User: How does this 63-residue minibinder sit on its target, a hemerythrin family protein from Bacillota?

Starting design: SELRELVEDFVEMAKMINPNMDPGFESRLYDLLGAQMRLEAGDYSPEDRKAYREALDYVAKHL

Target: MWKEKYRIGVNLIDDQHQELFKRLSGFIQIVQNNISWEDKLEEIKSTLDFLEEYVIFHFNDEENYMREINYPDYESHKQIHENFTNEINDYIVLFETAGFTEDKMKELNARLMTWLIMHIGRMDQEIGKYAKEKGGY

Backbone model:
Amino acid sequence: MWKEKYRIGVNLIDDQHQELFKRLSGFIQIVQNNISWEDKLEEIKSTLDFLEEYVIFHFNDEENYMREINYPDYESHKQIHENFTNEINDYIVLFETAGFTEDKMKELNARLMTWLIMHIGRMDQEIGKYAKEKGGY
Amino acid sequence: SELRELVEDFVEMAKMINPNMDPGFESRLYDLLGAQMRLEAGDYSPEDRKAYREALDYVAKHL
């Protein structure tokens, strides 16, 4: 799932991006496996919490790095992180209050896949380009 | 070309889940990721919002 083309050239961020793909892959596999929906609900909750905790942790580190290098688009990039974090939390609140449905979990899978590919494969690349220009490669 | 590369990445990931994807799946991914790219660029329209939701629903059900 991780591809070397996703590497931006900042070791901490690249290591965290690889961990994000690993945790996403774990969540996707649980949602899509052939275990009955009732029998896997607790593991889905646990794996989603595990993924969300790392997403928040990673966003904080990435935002710190953007500030350290005076990244020009820091505020807009941070807002995209906040929007996504809020979206994940809305799913978690829905699950806690109305219960888990298979349709909603599959929707979350599709959303996580599209977001991660677009964000790491496109938006985060601009951070690496800016850092390279500042670093004097 | 950037959209094509992103769609190819998604298809590769999705084939790990469902090797026998519907032939229309890739077309709907173009709709989904294309709408998302325009939203992130600030080009937000009712058509893009509708296209996004319809494509997401399709992709989720066929993933």

Model: Its three helices lie against a mostly helical surface. Binder L6, F10, M13, L33 and M37 cover a largely nonpolar patch formed by target M113, T114, I117 and M118. Around it, binder D9 and E12 form salt bridges with target K3, and binder E2 and E40 with target R122. All structures and outcomes here are a model's predictions, plausible but not measured.

User: What does Y52F do in the binder's third helix?

Model: Computed binding stays about level, so Y52 remains. Removing the hydroxyl trades a hydrogen bond to target R111 for packing against the same residue, apparently an even exchange.

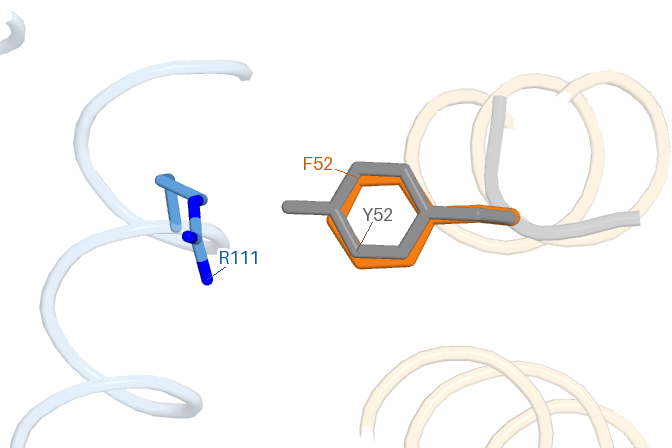
Y52F beside target R111, with the old side chain gray, the new one orange and target residues blue. Each close-up shows one of several predicted models, with close polar atoms joined by dashes; only those that persist from model to model count as bonds in the text.

User: And E12D, in the first helix?

Model: The prediction is roughly a tie, and E12 stays. The shorter acid still forms the salt bridge with target K3, so either length seems to serve.

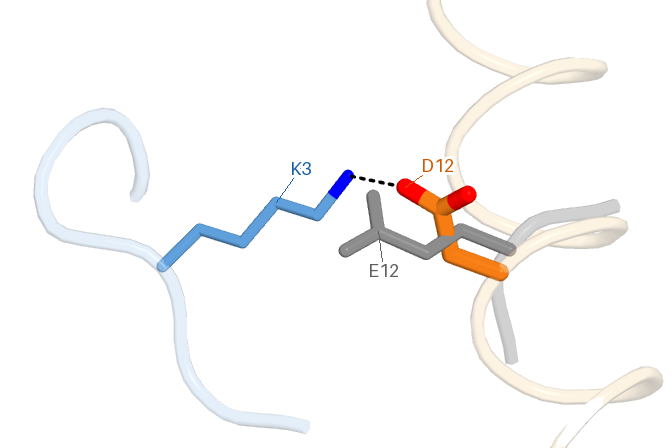
E12D beside target K3.

User: What about L63V, at the binder's tail?

Model: It comes out behind in the prediction. Valine keeps leucine's contact with target M113, adding packing on target A110 and a backbone hydrogen bond to target Q32. Those local gains don't explain the decline.

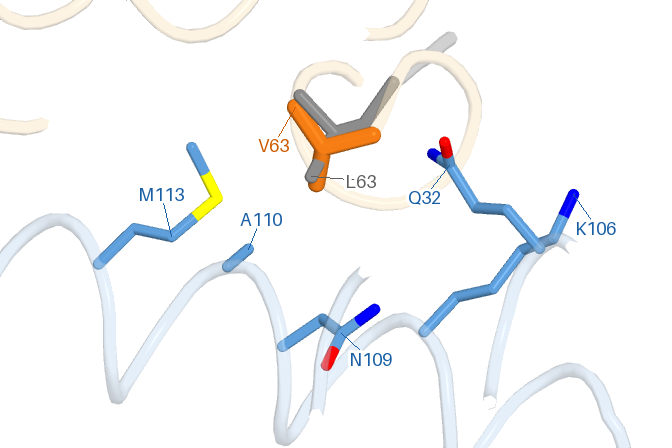
L63V with target Q32, K106, N109, A110 and M113.

User: How does E40D fare in the second helix?

Model: Computed binding goes up, and the change is carried forward. The shorter acid gives up the salt bridge to target R122 and only grazes target I80, M118 and M123. Binder Q36 gains a hydrogen bond to target R111, which may contribute.

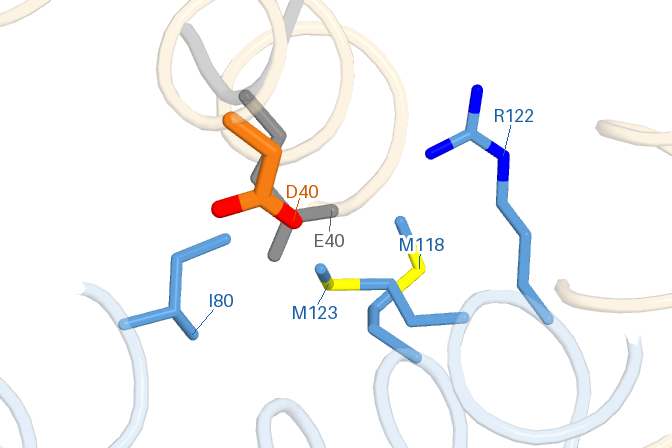
E40D with target I80, M118, R122 and M123.

User: What does L32F do in that helix?

Model: It is computed to be strongly unfavorable against the best design so far. Both side chains rest on target T114, so the contacts give no clear cause, though the ring may be too bulky.

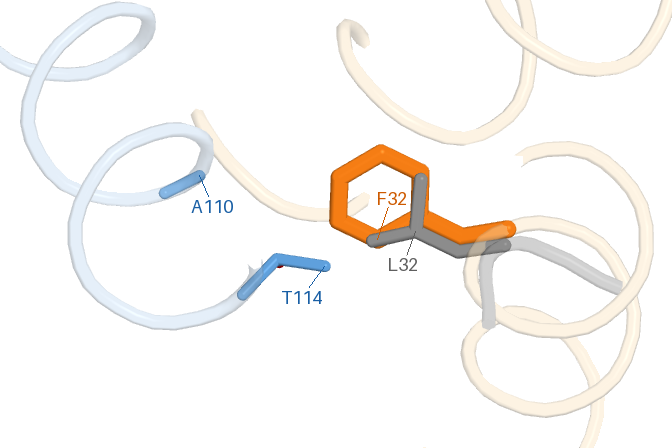
L32F with target A110 and T114.

User: And Y52Q?

Model: Computed binding goes down. Tyrosine lies against target R111 and hydrogen-bonds to it, while glutamine makes no lasting contact. Since phenylalanine is tolerated in the starting design, the ring probably matters.

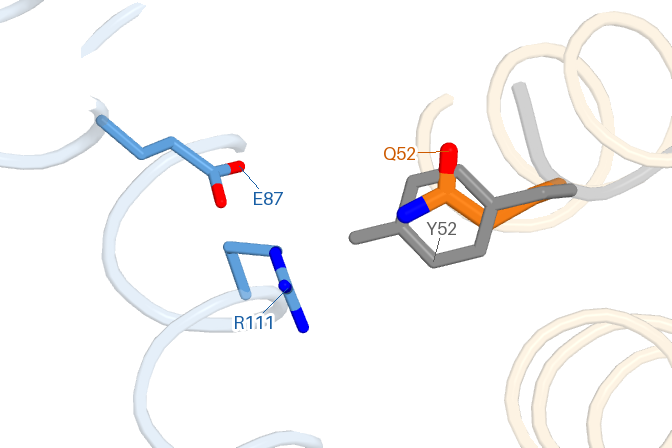
Y52Q with target E87 and R111.

User: What happens with I17K in the first helix?

Model: It comes out ahead in the prediction and joins E40D. Isoleucine touches target I28, Q32 and M113, whereas lysine has no stable partner. Binder M13 now reaches target I28 and binder D40 settles against target I80, so the benefit may be indirect.

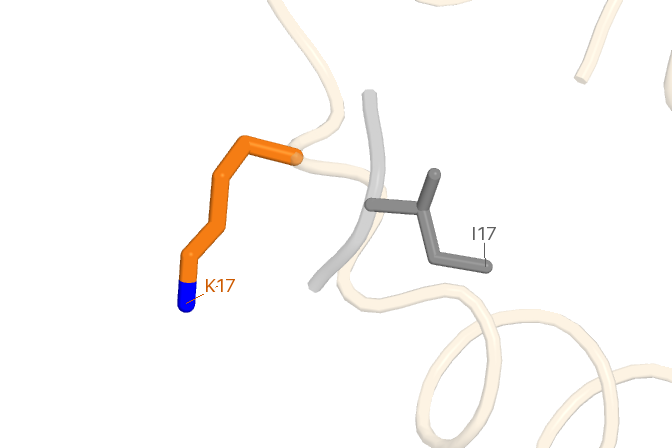
I17K, with the old binder laid onto the new pose.

User: How about A60D, in the third helix?

Model: Computed binding drops sharply. Alanine sits against target K106, but with aspartate the binder cannot be placed reliably. Extra bulk or repulsion from nearby target E107 could be responsible.

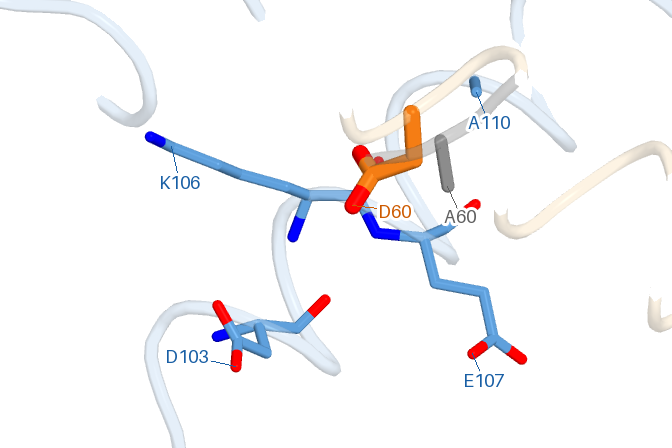
A60D with target D103, K106, E107 and A110.

User: And M13E, in the first helix?

Model: This design falls far behind in the prediction. Methionine nestles among target I28, M113, L116 and I117, while glutamate touches only target M1. A charge is probably costly to bury in that oily patch.

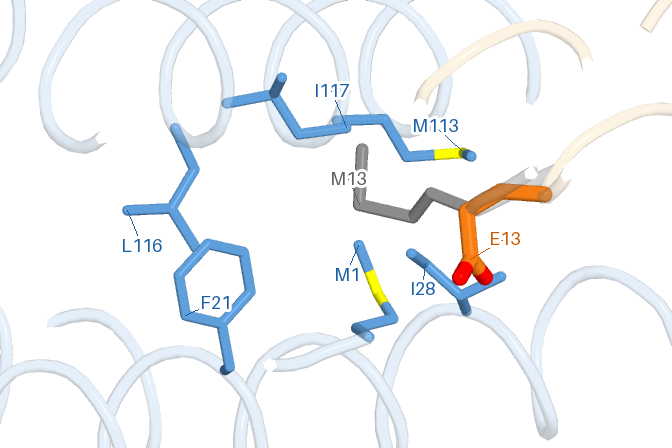
M13E with target M1, F21, I28, M113, L116 and I117.

User: What does nearby K15L do?

Model: It is computed to be highly unfavorable. Lysine only brushes target Q29 and leucine holds no contact, so the interface doesn't account for the loss.

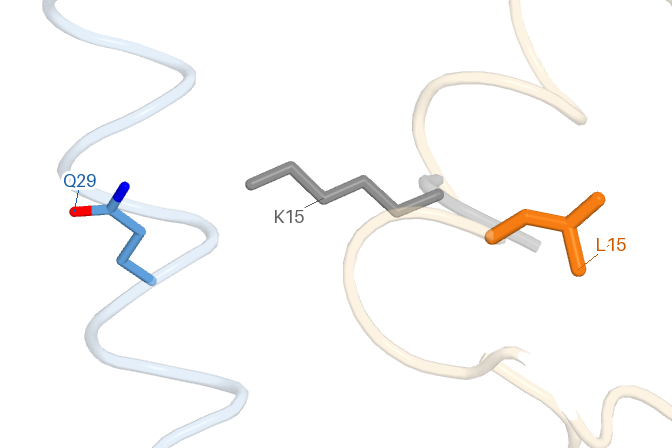
K15L beside target Q29.

User: What about Q36F, in the second helix?

Model: Computed binding goes down steeply. Phenylalanine still lies on target T114 and M118 but cannot make glutamine's hydrogen bond to target R111. Binder F10, M13 and L33 also lose contacts, suggesting that the ring disturbs the wider fit.

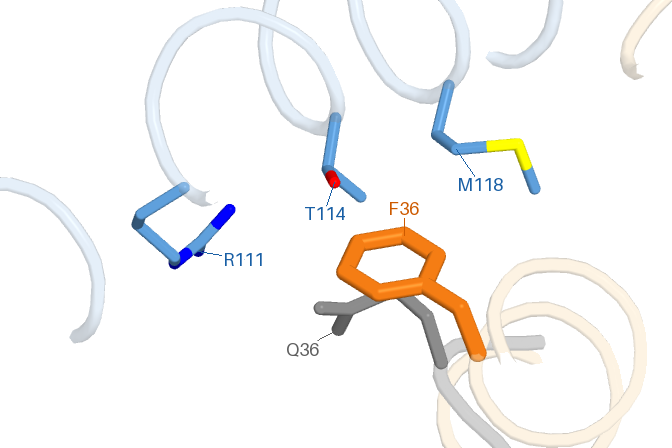
Q36F with target R111, T114 and M118.

User: And A60I?

Model: It comes out far behind in the prediction, although isoleucine reaches target E107 as well as K106. With both an acid and a larger nonpolar residue faring badly, this position seems to need a small side chain.

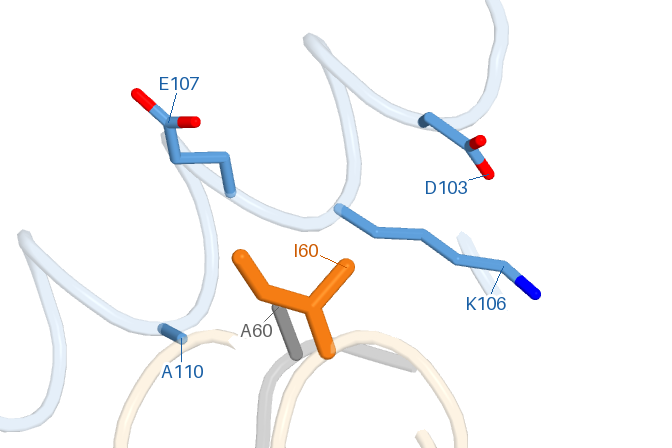
A60I with target D103, K106, E107 and A110.

User: How does D40L fare?

Model: The change is computed to be very unfavorable. Aspartate touches target I80, and leucine adds target M118 and M123. That looks like a good chemical match, so the contacts leave the result unexplained.

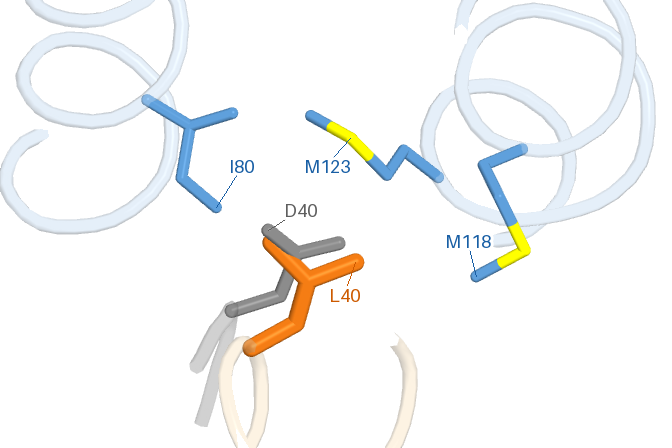
D40L with target I80, M118 and M123.

User: What happens with L32Q?

Model: Computed binding falls a long way. Leucine scarcely meets target T114 in the best design so far, yet glutamine leaves the binder's placement uncertain. Leucine may support the binder's own helix packing.

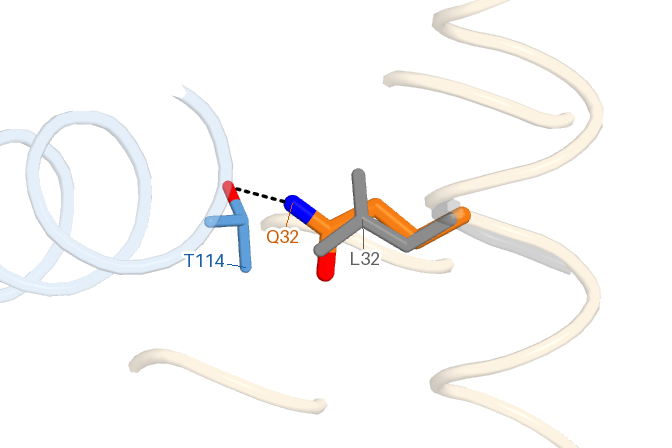
L32Q beside target T114.

User: And L32H?

Model: It lands far behind in the prediction, even though histidine turns that light touch into packing and a hydrogen bond with target T114. Aromatic and polar replacements all lose, suggesting that both leucine's shape and its nonpolar character matter.

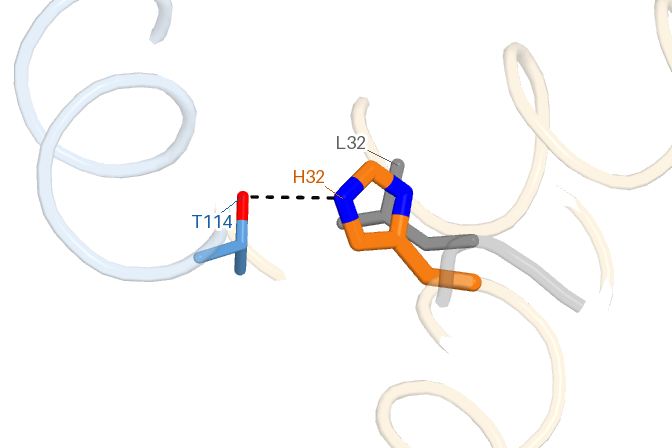
L32H beside target T114.

User: What about Y44K, in the loop between the second and third helices?

Model: It is computed to be favorable and is kept alongside I17K+E40D. Tyrosine skims target N83, and lysine has no persistent contact. Elsewhere, binder Y52 loses its hydrogen bond to target R111. These contacts offer no evident reason for the gain.

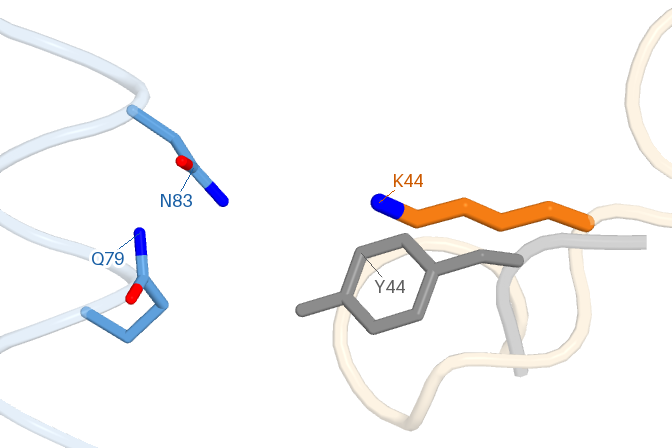
Y44K with target Q79 and N83.

User: What does L33H do in the second helix?

Model: Computed binding goes down sharply. Leucine covers target T114, I117 and M118. Histidine keeps only M118 of these and hydrogen-bonds to target R122 as the binder shifts. A polar ring probably suits this central patch poorly.

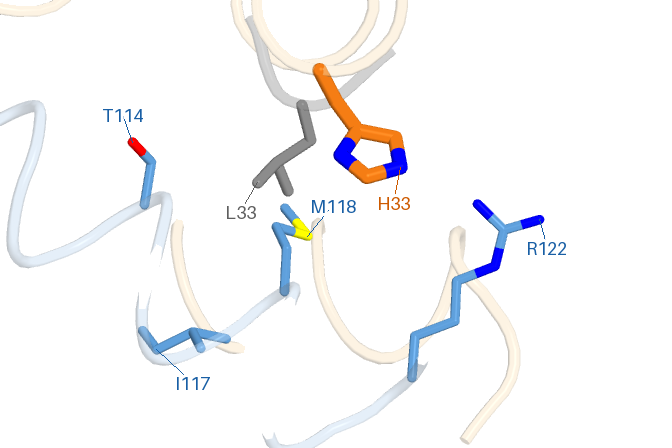
L33H with target T114, I117, M118 and R122.

User: How does Y52F fare on the best design so far?

Model: Here it comes out behind in the prediction. Tyrosine lightly touches target E87 and R111, and phenylalanine packs against R111, but the binder moves and its L3 loses contacts with target I117 and G121. That movement may be why a previously neutral change now costs something.

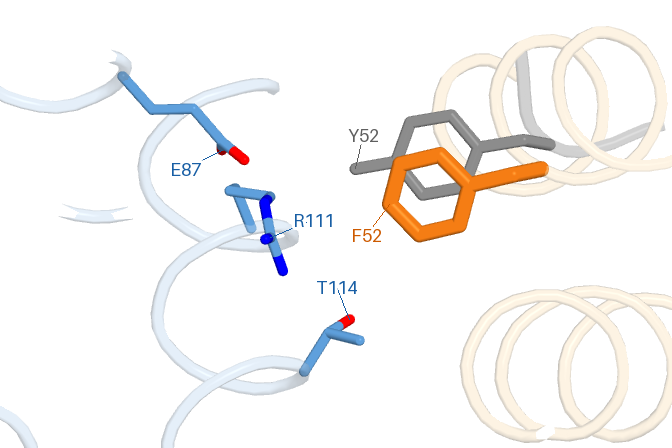
Y52F with target E87, R111 and T114.

User: And K17I?

Model: The reversal is computed to be strongly unfavorable. In this background, lysine hydrogen-bonds to target N33. Isoleucine regains target I28, Q32 and M113, but the binder shifts and loses those same L3 contacts. Lysine may favor a better seating of the first helix.

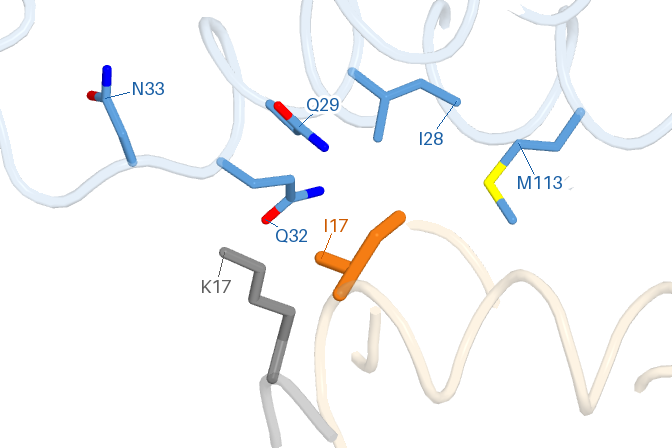
K17I with target I28, Q29, Q32, N33 and M113.

User: Which design is best overall?

Model: I17K+E40D+Y44K, which comes out far ahead of the start in the prediction and has a confidently modelled interface.

Its sequence is: SELRELVEDFVEMAKMKNPNMDPGFESRLYDLLGAQMRLDAGDKSPEDRKAYREALDYVAKHL

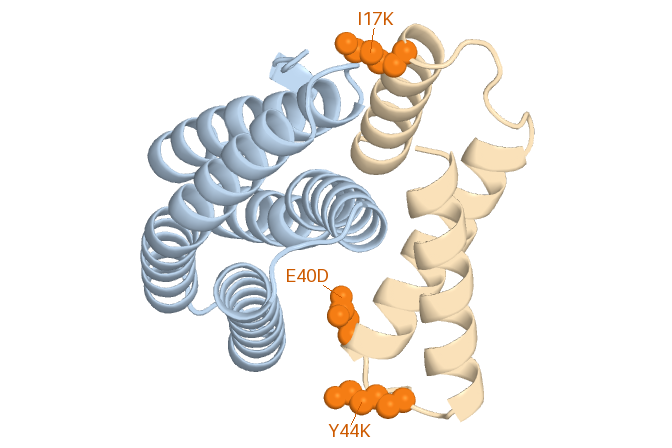
The whole final complex, with the target pale blue, the binder pale orange and side chains that differ from the start as orange spheres.

User: What does this target want from a binder?

Model: The predictions favor a nonpolar center. Binder L3, L6, F10, L33 and M37 together cover target F21, M113, I117 and M118, and binder L3 adds a backbone hydrogen bond to target G121. Alongside them, methionine is preferred at binder position 13, leucine at 32 and 63, and a small alanine at 60.

Around that center, they favor polar partners: binder E5 and D9 pair with target K3, binder Q36 with target R111, and binder R53 with target E107. Binder position 40 does best with a short acid, 52 with tyrosine, and 17 and 44 with lysine.

They disfavor acids at binder positions 13 and 60, polar replacements at 32 and 33, and extra bulk at 32, 36 and 60. They also disfavor branched nonpolar residues at 17 and 40, where more contact with the target comes with much weaker computed binding.